# Reshaping a nanobody against an ArsR family regulator

The target is an ArsR family transcriptional regulator from Thermococcaceae.

Target sequence: MLEKTKRSIETEILRLLEKQGELTVAFLTRFLNEMGIECTRQKVEKVLRKLVEKGLVEVFYTNGNRRRHYRLVV

Starting nanobody, numbered sequentially along the chain: QVQLQESGGGLVQAGGSLRLSCAASGSISSIFITGWYRQAPGKEREFVAAINRRGGTNYRDSVKGRFTISRDNAKNTVYLQMNSLKPEDTAVYYCAAYLLLRSGLRAYWGQGTQVTVSS

The two are predicted to dock like this:
Amino acid sequence: MLEKTKRSIETEILRLLEKQGELTVAFLTRFLNEMGIECTRQKVEKVLRKLVEKGLVEVFYTNGNRRRHYRLVV
Amino acid sequence: QVQLQESGGGLVQAGGSLRLSCAASGSISSIFITGWYRQAPGKEREFVAAINRRGGTNYRDSVKGRFTISRDNAKNTVYLQMNSLKPEDTAVYYCAAYLLLRSGLRAYWGQGTQVTVSS
Repeated sequence: MLEKTKRSIETEILRLLEKQGELTVAFLTRFLNEMGIECTRQKVEKVLRKLVEKGLVEVFYTNGNRRRHYRLVV
Repeated sequence: QVQLQESGGGLVQAGGSLRLSCAASGSISSIFITGWYRQAPGKEREFVAAINRRGGTNYRDSVKGRFTISRDNAKNTVYLQMNSLKPEDTAVYYCAAYLLLRSGLRAYWGQGTQVTVSS
């Protein structure tokens, strides 16, 4: 909890998904860095994996090009 | 502050059914996802099913088609209907509510209810 009250990547990913609906890893990584949260694509993927394991986020594919998208469990 | 109260666990034979209930009280307007999790002896707690504010649902693959999560907004209660139960479904089942507060992600947990499926 202590780390999460200070711009936690986990919390900010959830907030972005809540506002935007569905996003890719590339989009999430870009937004987080633009907000001043320094993170790599690999770090964002690791956090998303944890959120999927918790049942808070789900993975799906769109646009026929098989890009992974993430959204809050809908 | 959210309080969760589970009920509906018990002993049932394989192939049988149970319905678990999770009644929520307190500051419940901020809950964005409510879910069911389970923990068998000697194993890590695992996700079972979740439901969001809009009624969207998600399930662990091993329970899809057998378990159904639902919500009664008038009663602030989330249900887990468990059909075609198997011995491997034996576990303590926990209800959890996730809130995305200004201070960050917060989870509240119930005390758990035992589900035992005999062969």

Nothing here is measured in a lab: every structure and every outcome is a computed prediction.

## Design 1: F to W at position 32, R to P at position 102

In the binder, F32 of CDR1 only grazes target L56 and L72, while R102 of CDR3 hydrogen bonds through its backbone to target R15. In terms of predicted binding, the pair of replacements is an improvement over the starting nanobody.

W32 rests against target L14, L56 and L72, and P102 keeps the backbone bond. The larger ring plausibly covers this leucine patch better, though the two effects are not separated. Both replacements carry forward.

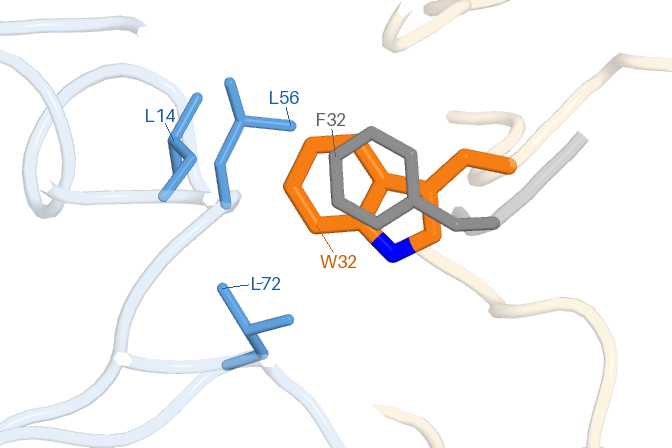
F to W at position 32, with the old side chain gray, the new one orange, and target L14, L56 and L72 blue. Each close-up shows one of several predicted models, with close polar atoms joined by dashes; the text counts only contacts that most of the models share.

## Design 2: W to R at position 32, N to D at position 58, L to A at position 105

Binder W32 covers the three target leucines, and N58 lies against target V73. Binder L105 contacts target L14 and L56, its backbone bonding to T11. The predicted consequence for complex formation is a large loss against the best design so far.

The binder can no longer be placed reliably, so there are no new contacts to read. Putting a charge on a greasy patch and shortening a leucine both look costly, but no single replacement can be blamed. All are dropped.

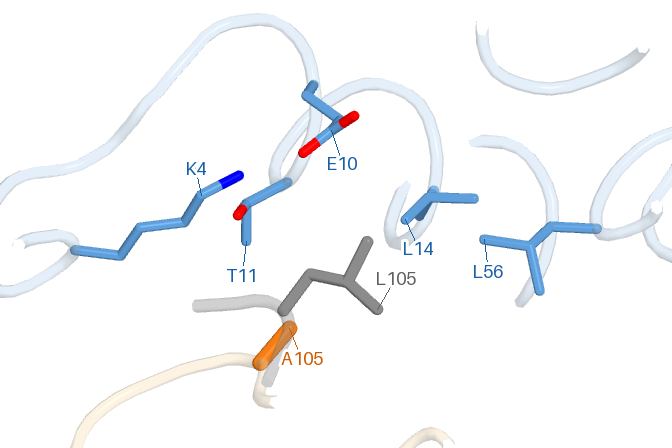
L to A at position 105, overlaid on the earlier design's pose, with target K4, E10, T11, L14 and L56.

## Design 3: W to I at position 32

Here only the tryptophan spanning target L14, L56 and L72 changes. Introduced into the binder, isoleucine gives a predicted affinity that is severely compromised.

No trustworthy binding pose emerges. Since isoleucine is also hydrophobic, the likely need is a broad aromatic face, which phenylalanine partly supplies and tryptophan supplies more fully. W32 stays.

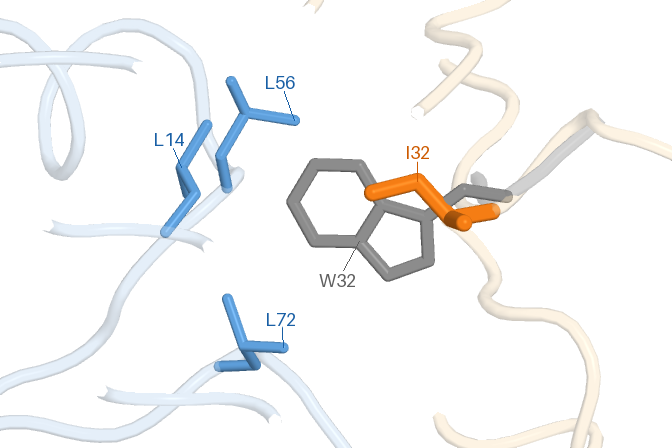
W to I at position 32, beside target L14, L56 and L72.

## Design 4: R to G at position 54, T to P at position 57, G to S at position 104

Binder R54 has no consistent target contact, T57 brushes target V74, and G104 brushes target T11 and R15. After these replacements, the modelled affinity is lower, and none is kept.

Binder G54 still finds no steady partner, P57 still grazes target V74, and S104 grazes target T11. Such small contact changes do not explain the loss. Each replacement adds or removes a glycine or proline, so altered loop shape is one possibility.

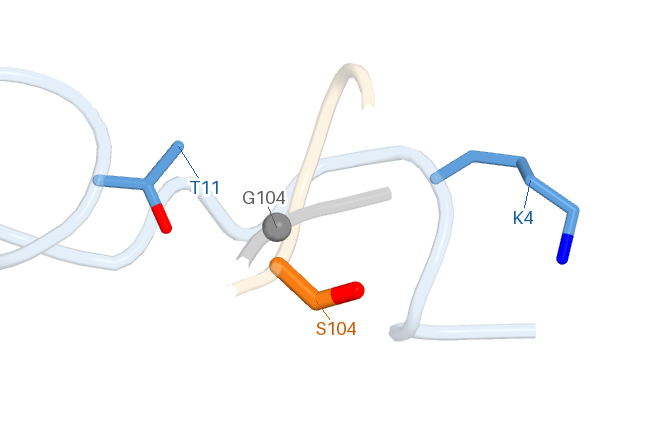
G to S at position 104, near target K4 and T11.

## Design 5: I to F at position 33, S to G at position 103

Binder I33 sits against target L56, and S103 lightly touches target L2 and R15. The prediction for this pair is strongly unfavorable, so both are discarded.

The modelled complex has no dependable arrangement. Phenylalanine may be too bulky beside target L56, or glycine may loosen CDR3, and this design cannot distinguish the two.

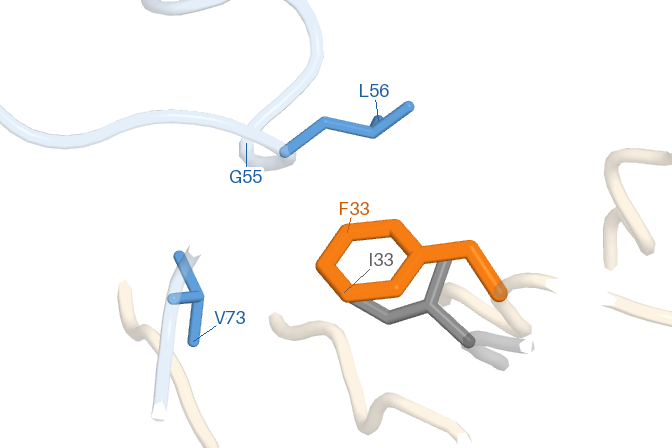
I to F at position 33, with target G55, L56 and V73.

## Design 6: L to N at position 105

Binder L105 lies on target L14 and L56 and makes a backbone hydrogen bond to target T11. Predicted affinity after this replacement stands far below that of the best design so far.

Again the binder's placement is uncertain. Asparagine is not much smaller than leucine, but its amide is costly to bury without hydrogen bond partners, which suggests that the target leucines need a nonpolar neighbor. L105 stays.

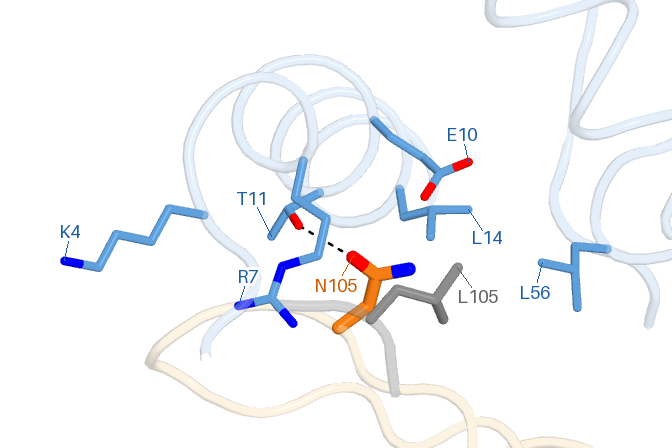
L to N at position 105, among target K4, R7, E10, T11, L14 and L56.

## Design 7: I to V at position 33, A to V at position 50, R to S at position 53

Binder I33 contacts target L56. In CDR2, A50 just reaches target G55, and R53 has no stable partner. In terms of predicted binding, this set is a large improvement over the best design so far, and all three replacements carry forward.

V33 keeps the contact with target L56, V50 lightly touches target K54, G55 and V73, and S53 remains unengaged. Binder N58 also gains a hydrogen bond to the backbone of target G55. Trimming one side chain and enlarging another may let the surfaces settle together more closely, although the credit belongs to the group.

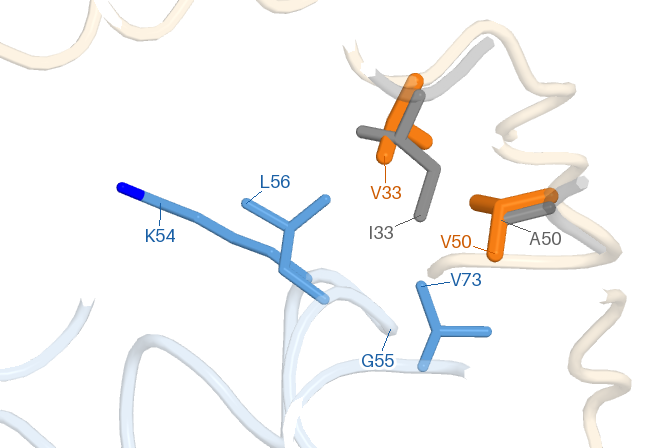
I to V at position 33 and A to V at position 50, with target K54, G55, L56 and V73.

## Design 8: T to F at position 57, N to Y at position 58, Y to F at position 98

Binder T57 skims target E58, V73 and V74. Binder N58 bonds to target G55 and leans on target E58 and V73, while Y98 contacts target K54 and L56. After the replacements, the computed affinity is lower, and the set is dropped.

F57 only grazes target V74, Y58 keeps just target V73, and F98 keeps just target L56. Binder N52 picks up packing with target V74, but that apparently cannot offset the lost bond and contacts.

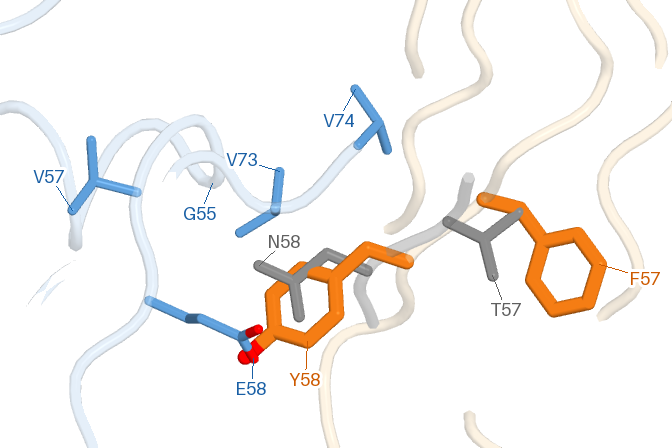
N to Y at position 58 and T to F at position 57, with target G55, V57, E58, V73 and V74.

## Design 9: V to I at position 33, V to A at position 50, P to R at position 102

These replacements restore three starting residues. Binder V33 rests on target L56, V50 brushes target K54, G55 and V73, and P102 brushes target T5, R7 and R15. For complex formation, the predicted result is a loss, so none is adopted.

I33 still meets target L56 and the R102 backbone bonds to target R15, but A50 reaches only target G55, and binder N58 loses its bond to that residue. Since S53 is still present, it seems insufficient to support that bond, which points tentatively to the valines.

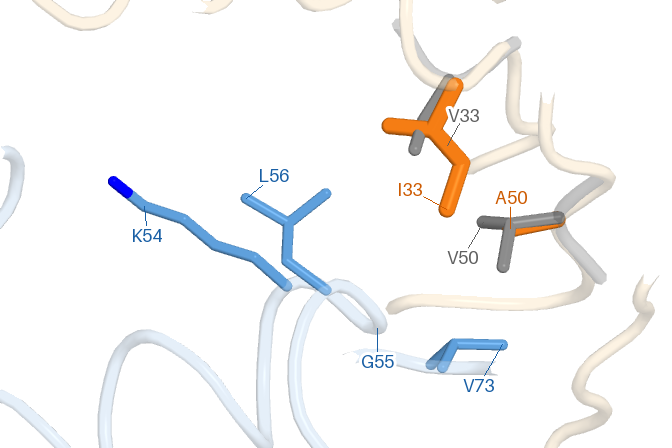
V to I at position 33 and V to A at position 50, with target K54, G55, L56 and V73.

## Design 10: L to F at position 101, L to M at position 105

Binder L101 grazes target R15, and L105 now lies against target E10, L14 and L56. Introduced together, the replacements leave predicted affinity about the same, and the leucines stay.

The F101 backbone bonds to target T11. M105 contacts target E10, K54 and L56 and adds a backbone bond to E10. Flexible, nonpolar methionine seems an acceptable substitute for leucine, at least alongside F101.

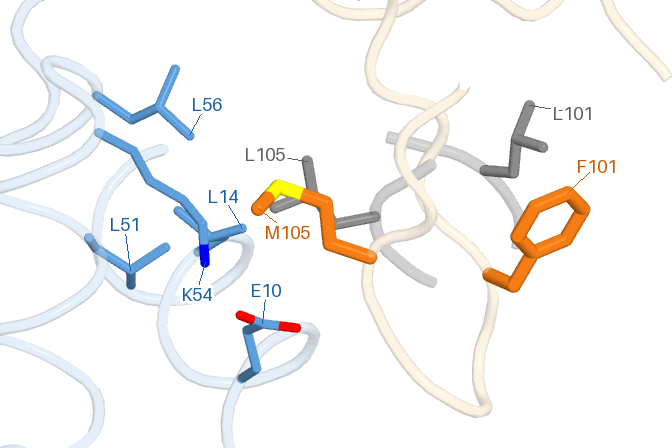
L to M at position 105 and L to F at position 101, with target E10, L14, L51, K54 and L56.

## Design 11: N to V at position 58

Binder N58 hydrogen bonds to the backbone of target G55 and contacts target E58 and V73. Valine here is predicted to be strongly unfavorable, so N58 stays.

V58 retains both packing contacts, but its side chain cannot hydrogen bond. The missing bond may be only part of the cost: a branched, wholly nonpolar side chain could also fit poorly beside the target's polar backbone.

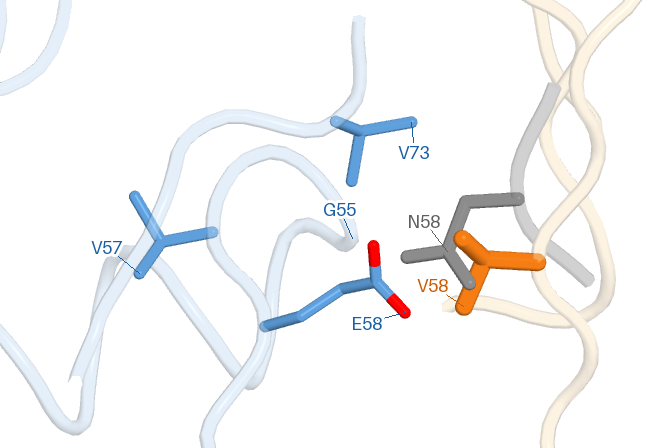
N to V at position 58, beside target G55, V57, E58 and V73.

## Design 12: L to N at position 105, alongside V33, V50 and S53

This repeats the replacement from design 6 on the updated binder, where L105 contacts target E10, L14 and L56. Predicted affinity stands below that of the best design so far, and leucine is retained.

This time the contacts can be read. N105 hydrogen bonds to target E10 and T11 and contacts T11 and L14, but gives up L56. Binder V50 and L100 gain packing with target V73 and R15, respectively. The likely lesson is that new hydrogen bonds, which compete with water, do not repay the lost hydrophobic burial.

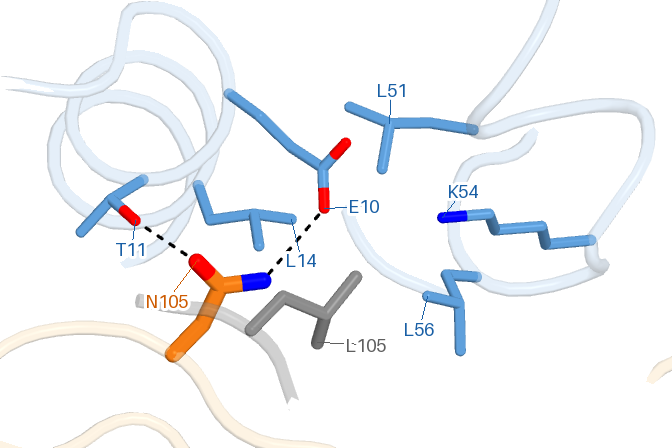
L to N at position 105, with target E10, T11, L14, L51, K54 and L56.

## Design 13: I to T at position 28, V to A at position 50

Binder I28 makes no lasting target contact, while V50 lightly touches target K54, G55 and V73. In terms of modelled binding, this pair is a step backward and is set aside.

T28 is likewise unengaged, and A50 grazes only target G55. Position 50 is the likelier cause, in line with design 9, though an indirect effect of T28 on CDR1 cannot be excluded.

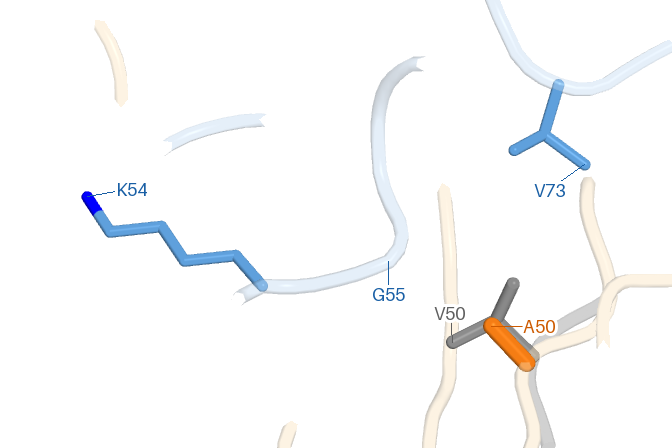
V to A at position 50, near target K54, G55 and V73.

## Design 14: N to S at position 58, L to V at position 100, L to F at position 101

Binder N58 engages target G55, E58 and V73, L100 sits on target L14, and L101 skims target R15. The predicted consequence for complex formation is essentially no difference, and the replacements are not carried forward.

S58 contacts target V73 without the G55 bond. V100 reaches target T11 and L14, the F101 backbone bonds to target T11, and binder L105 loses target L14. So the G55 bond is not indispensable. Small, polar serine may suit the site better than valine, or the CDR3 changes may compensate.

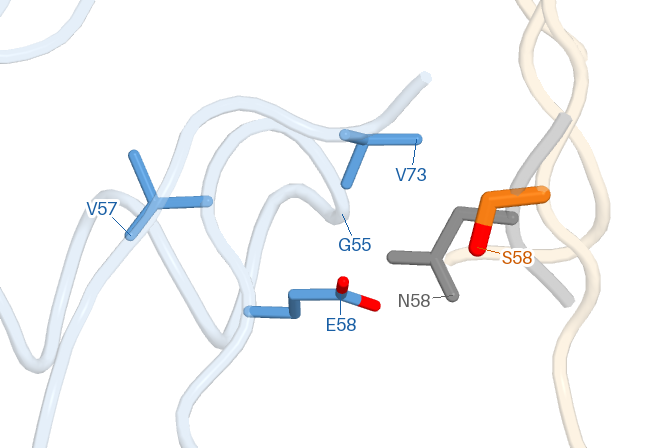
N to S at position 58, with target G55, V57, E58 and V73.

## Design 15: Y to F at position 98, L to Q at position 101, L to Y at position 105

Binder Y98 contacts target K54 and L56, L101 grazes target R15, and L105 rests on target E10, L14 and L56. Introduced into the binder, the three replacements sharply reduce expected affinity, and all are dropped.

F98 loses target K54, while Y105 bonds to target E10 but loses L56. The Q101 backbone bonds to target R15, which binder L100 now contacts too, yet binder N58 loses its bond to target G55. The bulky tyrosine may shift the binder, but F98, also present in design 8, is another suspect.

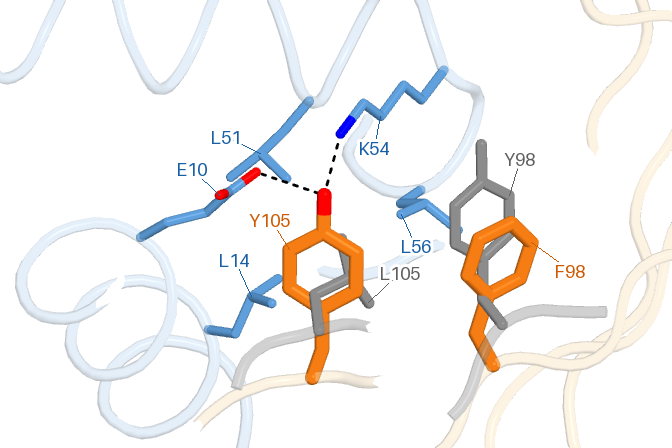
L to Y at position 105 and Y to F at position 98, with target E10, L14, L51, K54 and L56.

## Design 16: G to I at position 56

Binder G56, in CDR2, has no side chain and only skims target V73 and V74. After this replacement, the predicted affinity is higher, and it is kept.

I56 packs against target V74, as binder V33 and N52 now do, while W32 gives up target L56. The isoleucine probably helps enclose the target's terminal valine in a small hydrophobic cluster.

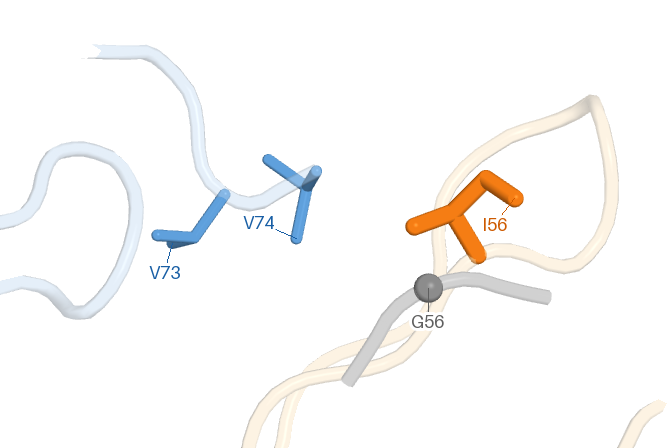
G to I at position 56, beside target V73 and V74.

## The resulting nanobody

Design 16 is the best overall, with predicted binding far better than the start. It carries the new residues W32, V33, V50, S53, I56 and P102.

Final sequence: QVQLQESGGGLVQAGGSLRLSCAASGSISSIWVTGWYRQAPGKEREFVAVINSRGITNYRDSVKGRFTISRDNAKNTVYLQMNSLKPEDTAVYYCAAYLLLPSGLRAYWGQGTQVTVSS

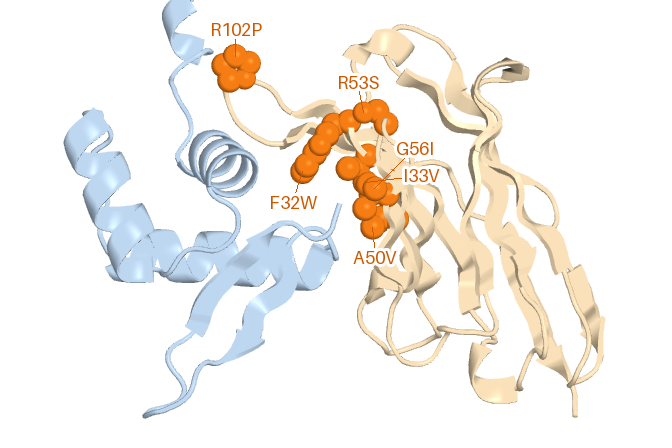
The whole final complex, with the target pale blue, the binder pale orange, and side chains that differ from the start as orange spheres.

## What this target wants from a binder

The predictions favor well-fitted hydrophobic cover for target L14, L56, L72 and V74. The clearest evidence, from single replacements, supports a broad aromatic ring at binder position 32, isoleucine at 56, and nonpolar leucine at 105, where methionine also appears tolerable. Valines at 33 and 50 and tyrosine at 98 are favored too, though only in combined changes.

Along the target's K54 and G55 loop, the models favor polar partners for the backbone: binder N58 bonds to G55, and framework Y37 bonds to K54, with framework F47 packing alongside. Neither framework residue is varied here. In CDR3, binder L100 covers target T11 and L14, while the backbone at 101, 102, 104 and 105 bonds to target S8, E10 and T11.

The predictions argue against isoleucine at binder position 32, valine at 58 and asparagine at 105 and, less certainly, against aromatic bulk at 33, 58 or 105. They favor keeping nonpolar contact with the target's leucines over trading it for extra hydrogen bonds.